Designing a minibinder for ribosomal protein bL25

The target is a large ribosomal subunit protein bL25 (L25 domain-containing) from unclassified Cyanobacteriota, possibly a single domain of it.

Target sequence: MAAPTAQEISNKLEMFERDTTITPRKIRSIGLIPATIYGKHFEPMSIQVNAHDFQLMLQRGIRNFELNGCGKTIEAKVHQLQKVSTKEQVLHAEFLVTGK

The binder has 87 residues and starts as: HLGFENLDDEEVDRRFIEVLRRFVEQLLRENPRAANRILRMRDRGGDDPSPDEQLEILRVLRKYMSPEDKEKVDEVIELVERRKRRQ

Modelled complex:
């Protein structure tokens, strides 16, 4: 699929199942970011996402995401980011469900 | 033999991580149970996996790769096997 044209930026982000027994540092070392999806009347989900894609989308100002994967499509906004101090490297993200 | 001569251990470890980065996300998409098994195998091995631990992981990863991608995994398997033989 070709990238969107200059005036349209995709907010779709693929998410993957995460085994929470795996050390987050090991997940990040192969280019993934651990994340949690949380919301009212929503069973919390532990996921992981492509680090490059997610960080690039954040740099472009995207804060509302369509998360696709794990047999689901979930609309959520970034509620909290844990970052390396002076860098834009994201260590963990919390997504708050905005729709169903 | 040519092109495989005497890479140091750090370079072999770097190549190991690169092949995981390249293919684990694809596997997460196609067979998430297998992908998470590979990630757990790596996590159990600690920060400095032995050559045997690396080979175990690579051989499992290889099973799920296309013939074309298997060639890339096999290059790293050979590097790790050479390192093991030097011990």

The target's site combines nonpolar F16, I22, I30 and L32 with polar T23, S29 and N50, acidic E14, E17 and D19, and basic R25 and K26. All structures and effects on binding here are a prediction model's presumably reasonable guesses, not measurements. Each step edits the template, meaning the best design so far.

Q: Binder N36, in helix 2, only grazes target E17, D19, I22 and Q48. Does N to F at position 36 raise, lower or preserve predicted binding?

A: It preserves it, and the edit is not kept. F36 rests against target E17, R18 and D19, while binder R40 stops packing against D19, so gain and loss may cancel.

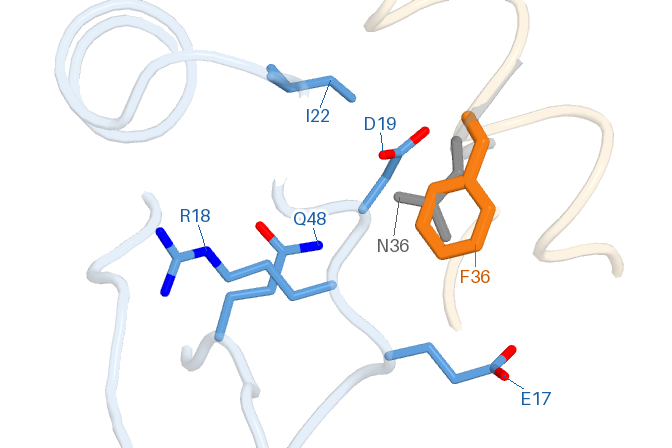
N to F at position 36, with the old side chain gray, the new one orange, and target E17, R18, D19, I22 and Q48 blue. Throughout, dashed lines are the polar contacts of just the one model drawn; the text counts only contacts that most of the models share.

Q: Binder R42, in helix 2, hydrogen-bonds with target K26 and S29. True or false: R to K at position 42 weakens predicted binding.

A: True, by a wide margin, so the template stays. K42 keeps only the S29 bond, and binder R21 and D43 lose bonds to the target backbone. Lysine probably cannot bridge partners as arginine's longer, branched side chain does.

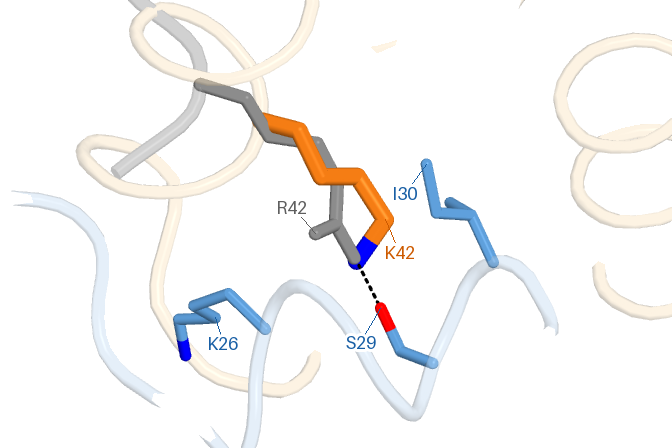
R to K at position 42, beside target K26, S29 and I30.

Q: Binder Q26, in helix 1, has no lasting contact with the target. Could you tell me whether Q to K at position 26 improves affinity?

A: No, predicted affinity is steady, and Q26 stays. The lysine also finds no partner, which likely leaves its charge irrelevant.

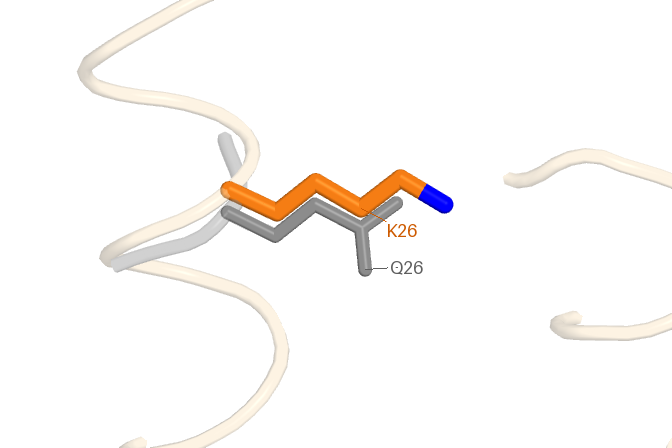
Q to K at position 26, with no target residue nearby.

Q: Binder R42 still bonds with target K26 and S29. Should R to Y at position 42 be considered a downgrade?

A: No, it is a large predicted upgrade and becomes the template. Y42 keeps the S29 bond and its own backbone's bond to K26, and now lies against K26 and I30. Binder D43 and D47 also gain contacts with K26. The ring plausibly covers nonpolar surface on this target helix while the hydroxyl allows hydrogen bonding.

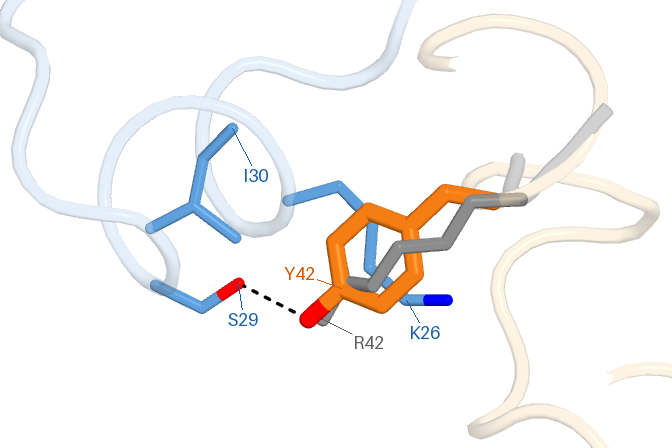
R to Y at position 42, beside target K26, S29 and I30.

Q: Binder N31 sits in a loop without a regular target partner. Following N to M at position 31, how does the binder compare with the template?

A: It is predicted to bind comparably, and the edit is dropped. M31 stays off the target, and a new salt bridge from binder D48 to target K26 brings no evident benefit.

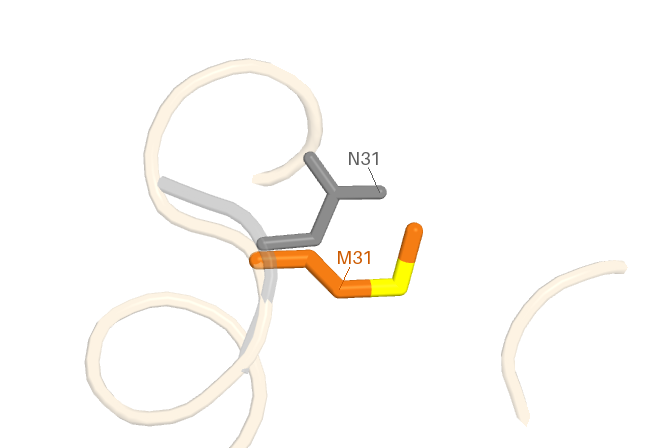
N to M at position 31, with no target residue nearby.

Q: Binder E53, in helix 3, does not engage the target. Indicate whether E to D at position 53 raises, lowers or preserves predicted binding.

A: It preserves it, and E53 stays. The aspartate is equally uninvolved. Binder D43 and D47 lose their recent contacts with target K26, suggesting that these matter little.

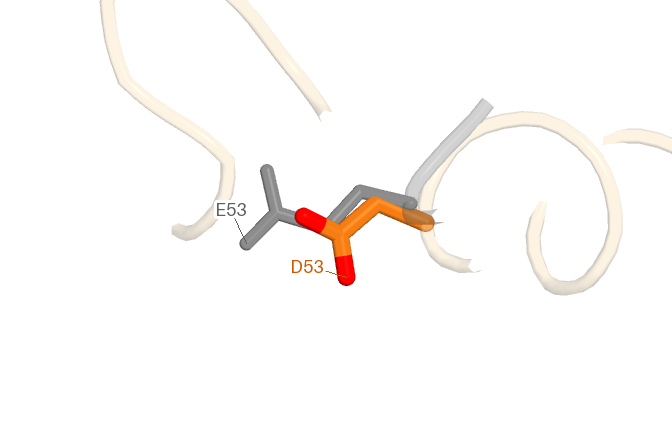
E to D at position 53, with no target residue nearby.

Q: This step combines D to N at position 8, N to F at position 36 and G to A at position 45. Of these binder residues, only N36 steadily touches the target, at D19. True or false: the variant binds less tightly.

A: False; it is predicted to bind more tightly, and all three edits enter the template. F36 spreads across target E17, R18 and D19, while N8 and A45 make no stable contact. Alanine may steady helix 2, but no edit can take the credit, especially as F36 alone was neutral in the starting design.

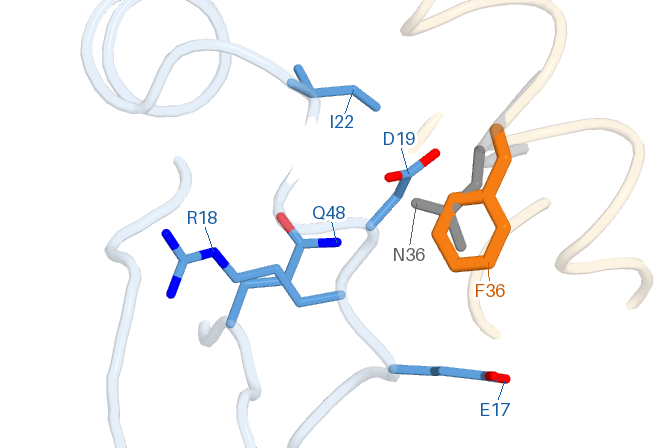
N to F at position 36, beside target E17, R18, D19, I22 and Q48.

Q: In binder helix 1, E25 touches target F16 and bonds to N50, and R29 forms a salt bridge with E14. Binder Y42 meets K26, S29 and I30. Do E to K at position 25, R to Y at position 29 and Y to F at position 42 together improve affinity?

A: No, predicted affinity drops sharply, and the template stands. K25 touches N50, Y29 touches F16, and F42 still covers K26 and I30. Losing the salt bridge and the bonds to N50 and S29 is the likely cost, though their shares are unknown.

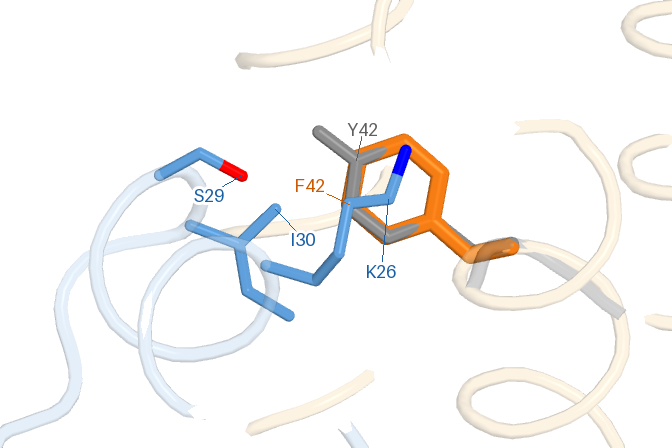
Y to F at position 42, beside target K26, S29 and I30.

Q: Binder R21, in helix 1, leans on target I30. In helix 2, R40 pairs with target D19, D43 bonds to T23, and both touch I22. Is combining R to K at position 21, R to N at position 40 and D to Y at position 43 a downgrade?

A: Yes, a large predicted downgrade, so none is kept. The packing survives, but N40 trades the salt bridge for a hydrogen bond, and Y43 bonds to neither the side chain nor the backbone of T23. This target loop seems to need well-matched polar partners.

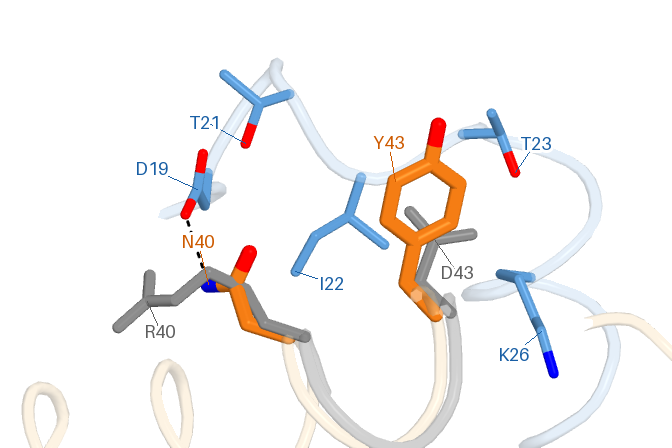
D to Y at position 43 and R to N at position 40, near target D19, I22 and T23.

Q: Binder I17 touches target I30, Y42 meets K26, S29 and I30, and the backbone of loop residue G46 bonds to K26. Following I to M at position 17, Y to W at position 42 and G to A at position 46, how does binding compare?

A: Modelled binding is comparable, and the template is unchanged. M17 still touches I30, and W42 both packs and bonds to S29, apparently filling tyrosine's role. A46 loses its K26 bond, but binder A45 and D47 pick up that lysine, perhaps compensating.

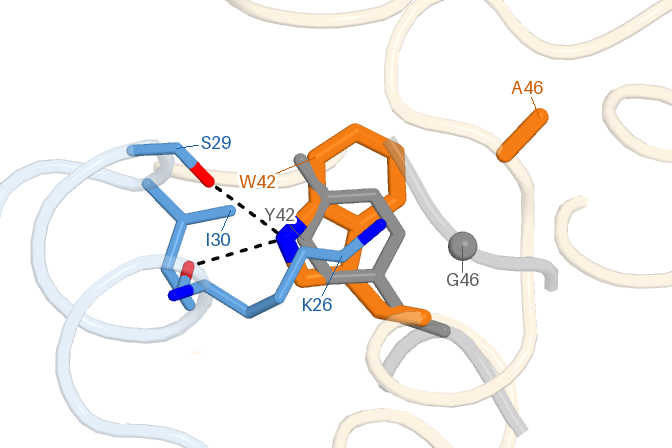
Y to W at position 42 and G to A at position 46, beside target K26, S29 and I30.

Q: Binder I38, in helix 2, has no persistent target contact. Does I to V at position 38 raise, lower or preserve predicted binding?

A: It preserves it, and I38 stays. Valine also misses the target, so the lost methyl group probably matters little.

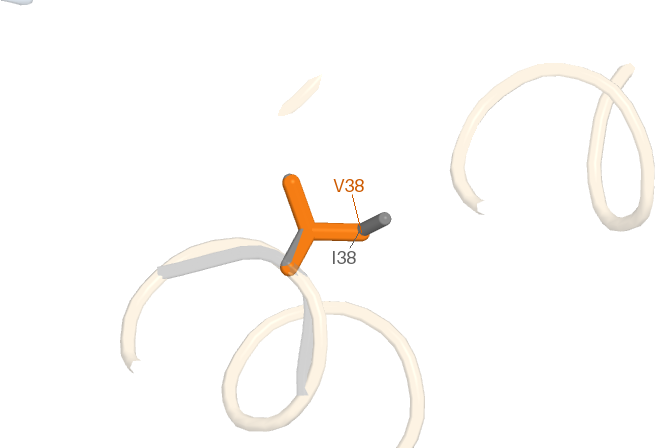
I to V at position 38, with no target residue nearby.

Q: Binder R21 touches target I30, E25 bonds to N50 near the like-charged E14, and D43 bonds to T23. True or false: R to G at position 21, E to M at position 25 and D to E at position 43 together weaken binding.

A: False; predicted binding is roughly equal, and the template stays. G21 hardly reaches I30, M25 nestles against target G31, L32 and N50, and E43 keeps the T23 bonds. New packing and less repulsion may offset the lost contacts.

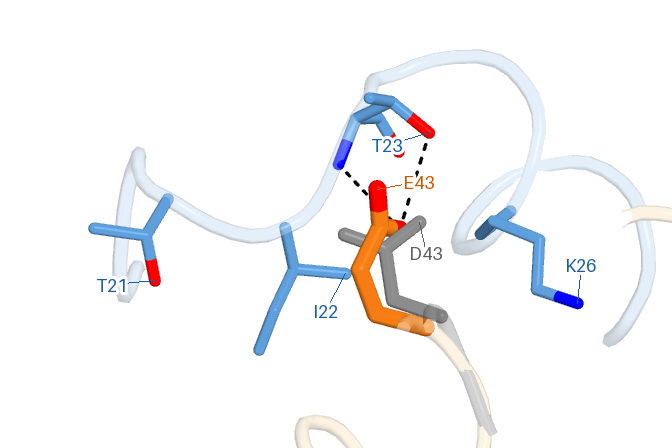
D to E at position 43, beside target T21, I22, T23 and K26.

Q: Binder L28, in helix 1, sits against target F16 and L32, D43 bonds to T23, and loop residue D47 pairs with R25. Would L to W at position 28, D to M at position 43 and D to E at position 47 improve affinity?

A: No, predicted affinity falls steeply, and the edits are discarded. The variant cannot be placed reliably, so no contacts explain the result. Tryptophan may be too bulky, and methionine is ill suited to bonding with T23.

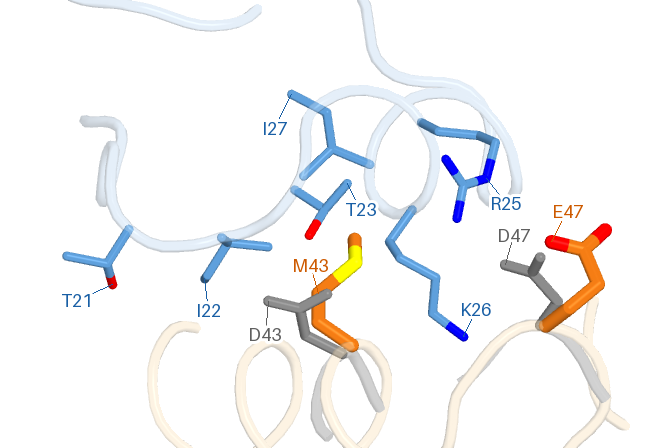
D to M at position 43 and D to E at position 47, overlaid on the template's pose near target I22, T23, R25 and K26.

Q: Binder L28 touches target F16 and L32, Y42 meets K26, S29 and I30, and D47 pairs with R25. Should L to Y at position 28, Y to H at position 42 and D to N at position 47 count as a downgrade?

A: Yes, a severe one in the prediction, so the template holds. The binder's placement is again too uncertain to read contacts from. Crowding at 28 and a smaller, more polar ring at 42 are possible causes.

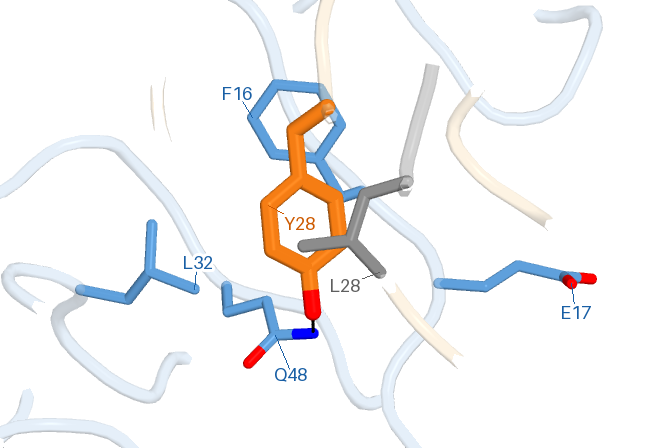
L to Y at position 28, near target F16, E17, L32 and Q48.

Q: Binder L28 and Y42 have those same partners, and D43 bonds to target T23. Following L to Q at position 28, Y to F at position 42 and D to E at position 43, how does the binder compare?

A: It is predicted to bind worse and is set aside. Q28 keeps F16 and bonds to target Q48 but leaves L32, while F42 loses the S29 bond. Since E43 retains its contacts, the other two edits are likelier causes.

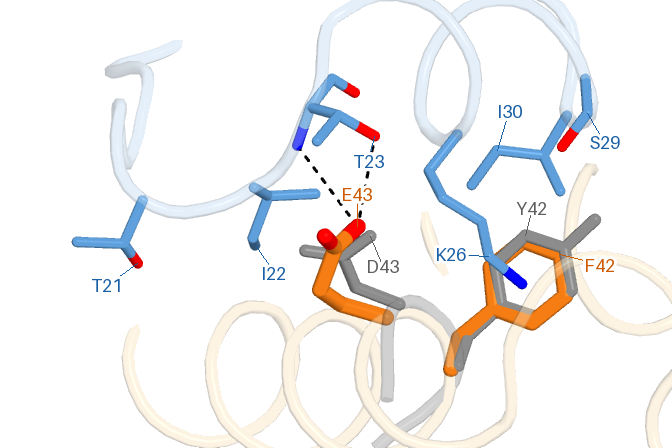
D to E at position 43 and Y to F at position 42, near target I22, T23, K26, S29 and I30.

Q: Binder D47 forms a salt bridge with target R25. Indicate whether D to P at position 47 raises, lowers or preserves predicted binding.

A: It preserves it, and D47 stays. P47 gives up the bridge and merely brushes target K26, suggesting that this charge pair is dispensable.

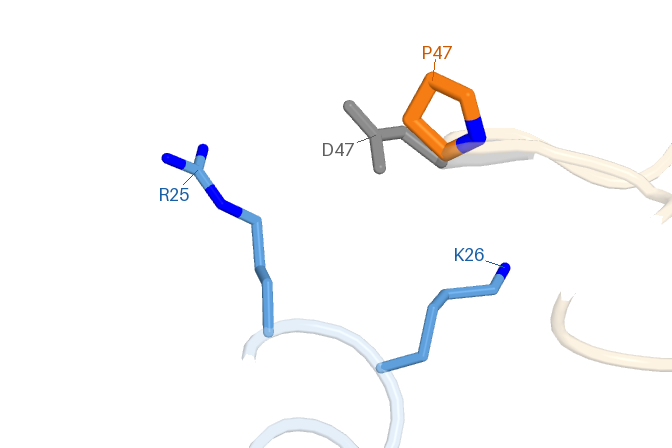
D to P at position 47, beside target R25 and K26.

The best design carries R to Y at position 42, D to N at position 8, N to F at position 36 and G to A at position 45. Its interface is confidently modelled, and it is predicted to bind far better than the start.

Final sequence: HLGFENLNDEEVDRRFIEVLRRFVEQLLRENPRAAFRILRMYDRAGDDPSPDEQLEILRVLRKYMSPEDKEKVDEVIELVERRKRRQ

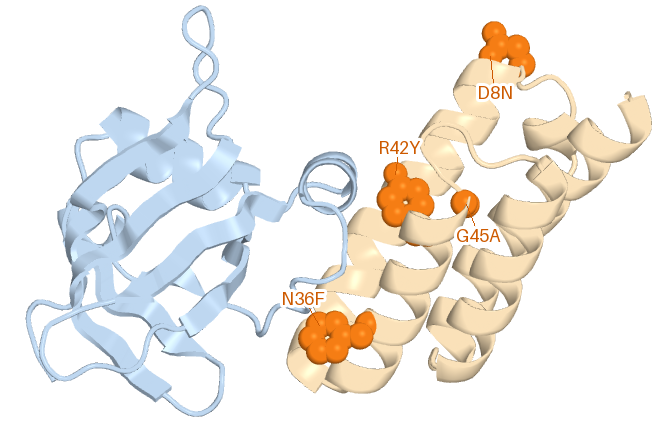
The final complex, with the target pale blue, the binder pale orange and side chains that differ from the start as orange spheres.

The predictions most clearly favor a residue at binder position 42 that both covers target K26 and I30 and hydrogen-bonds to S29: tyrosine, or possibly tryptophan. Less certainly, since the evidence comes from combined edits, they favor leucine at 28 against target F16 and L32, aspartate or glutamate at 43 for T23, and arginines at 29 and 40 facing E14 and D19. Phenylalanine at 36 fits against target E17 to D19, though it shows no benefit alone.

They disfavor lysine at 42, along with combinations that put a bulky or polar residue at 28 or give up the bonds to target S29 or T23. Single edits away from the interface, or removing the salt bridge to target R25, change predicted binding little.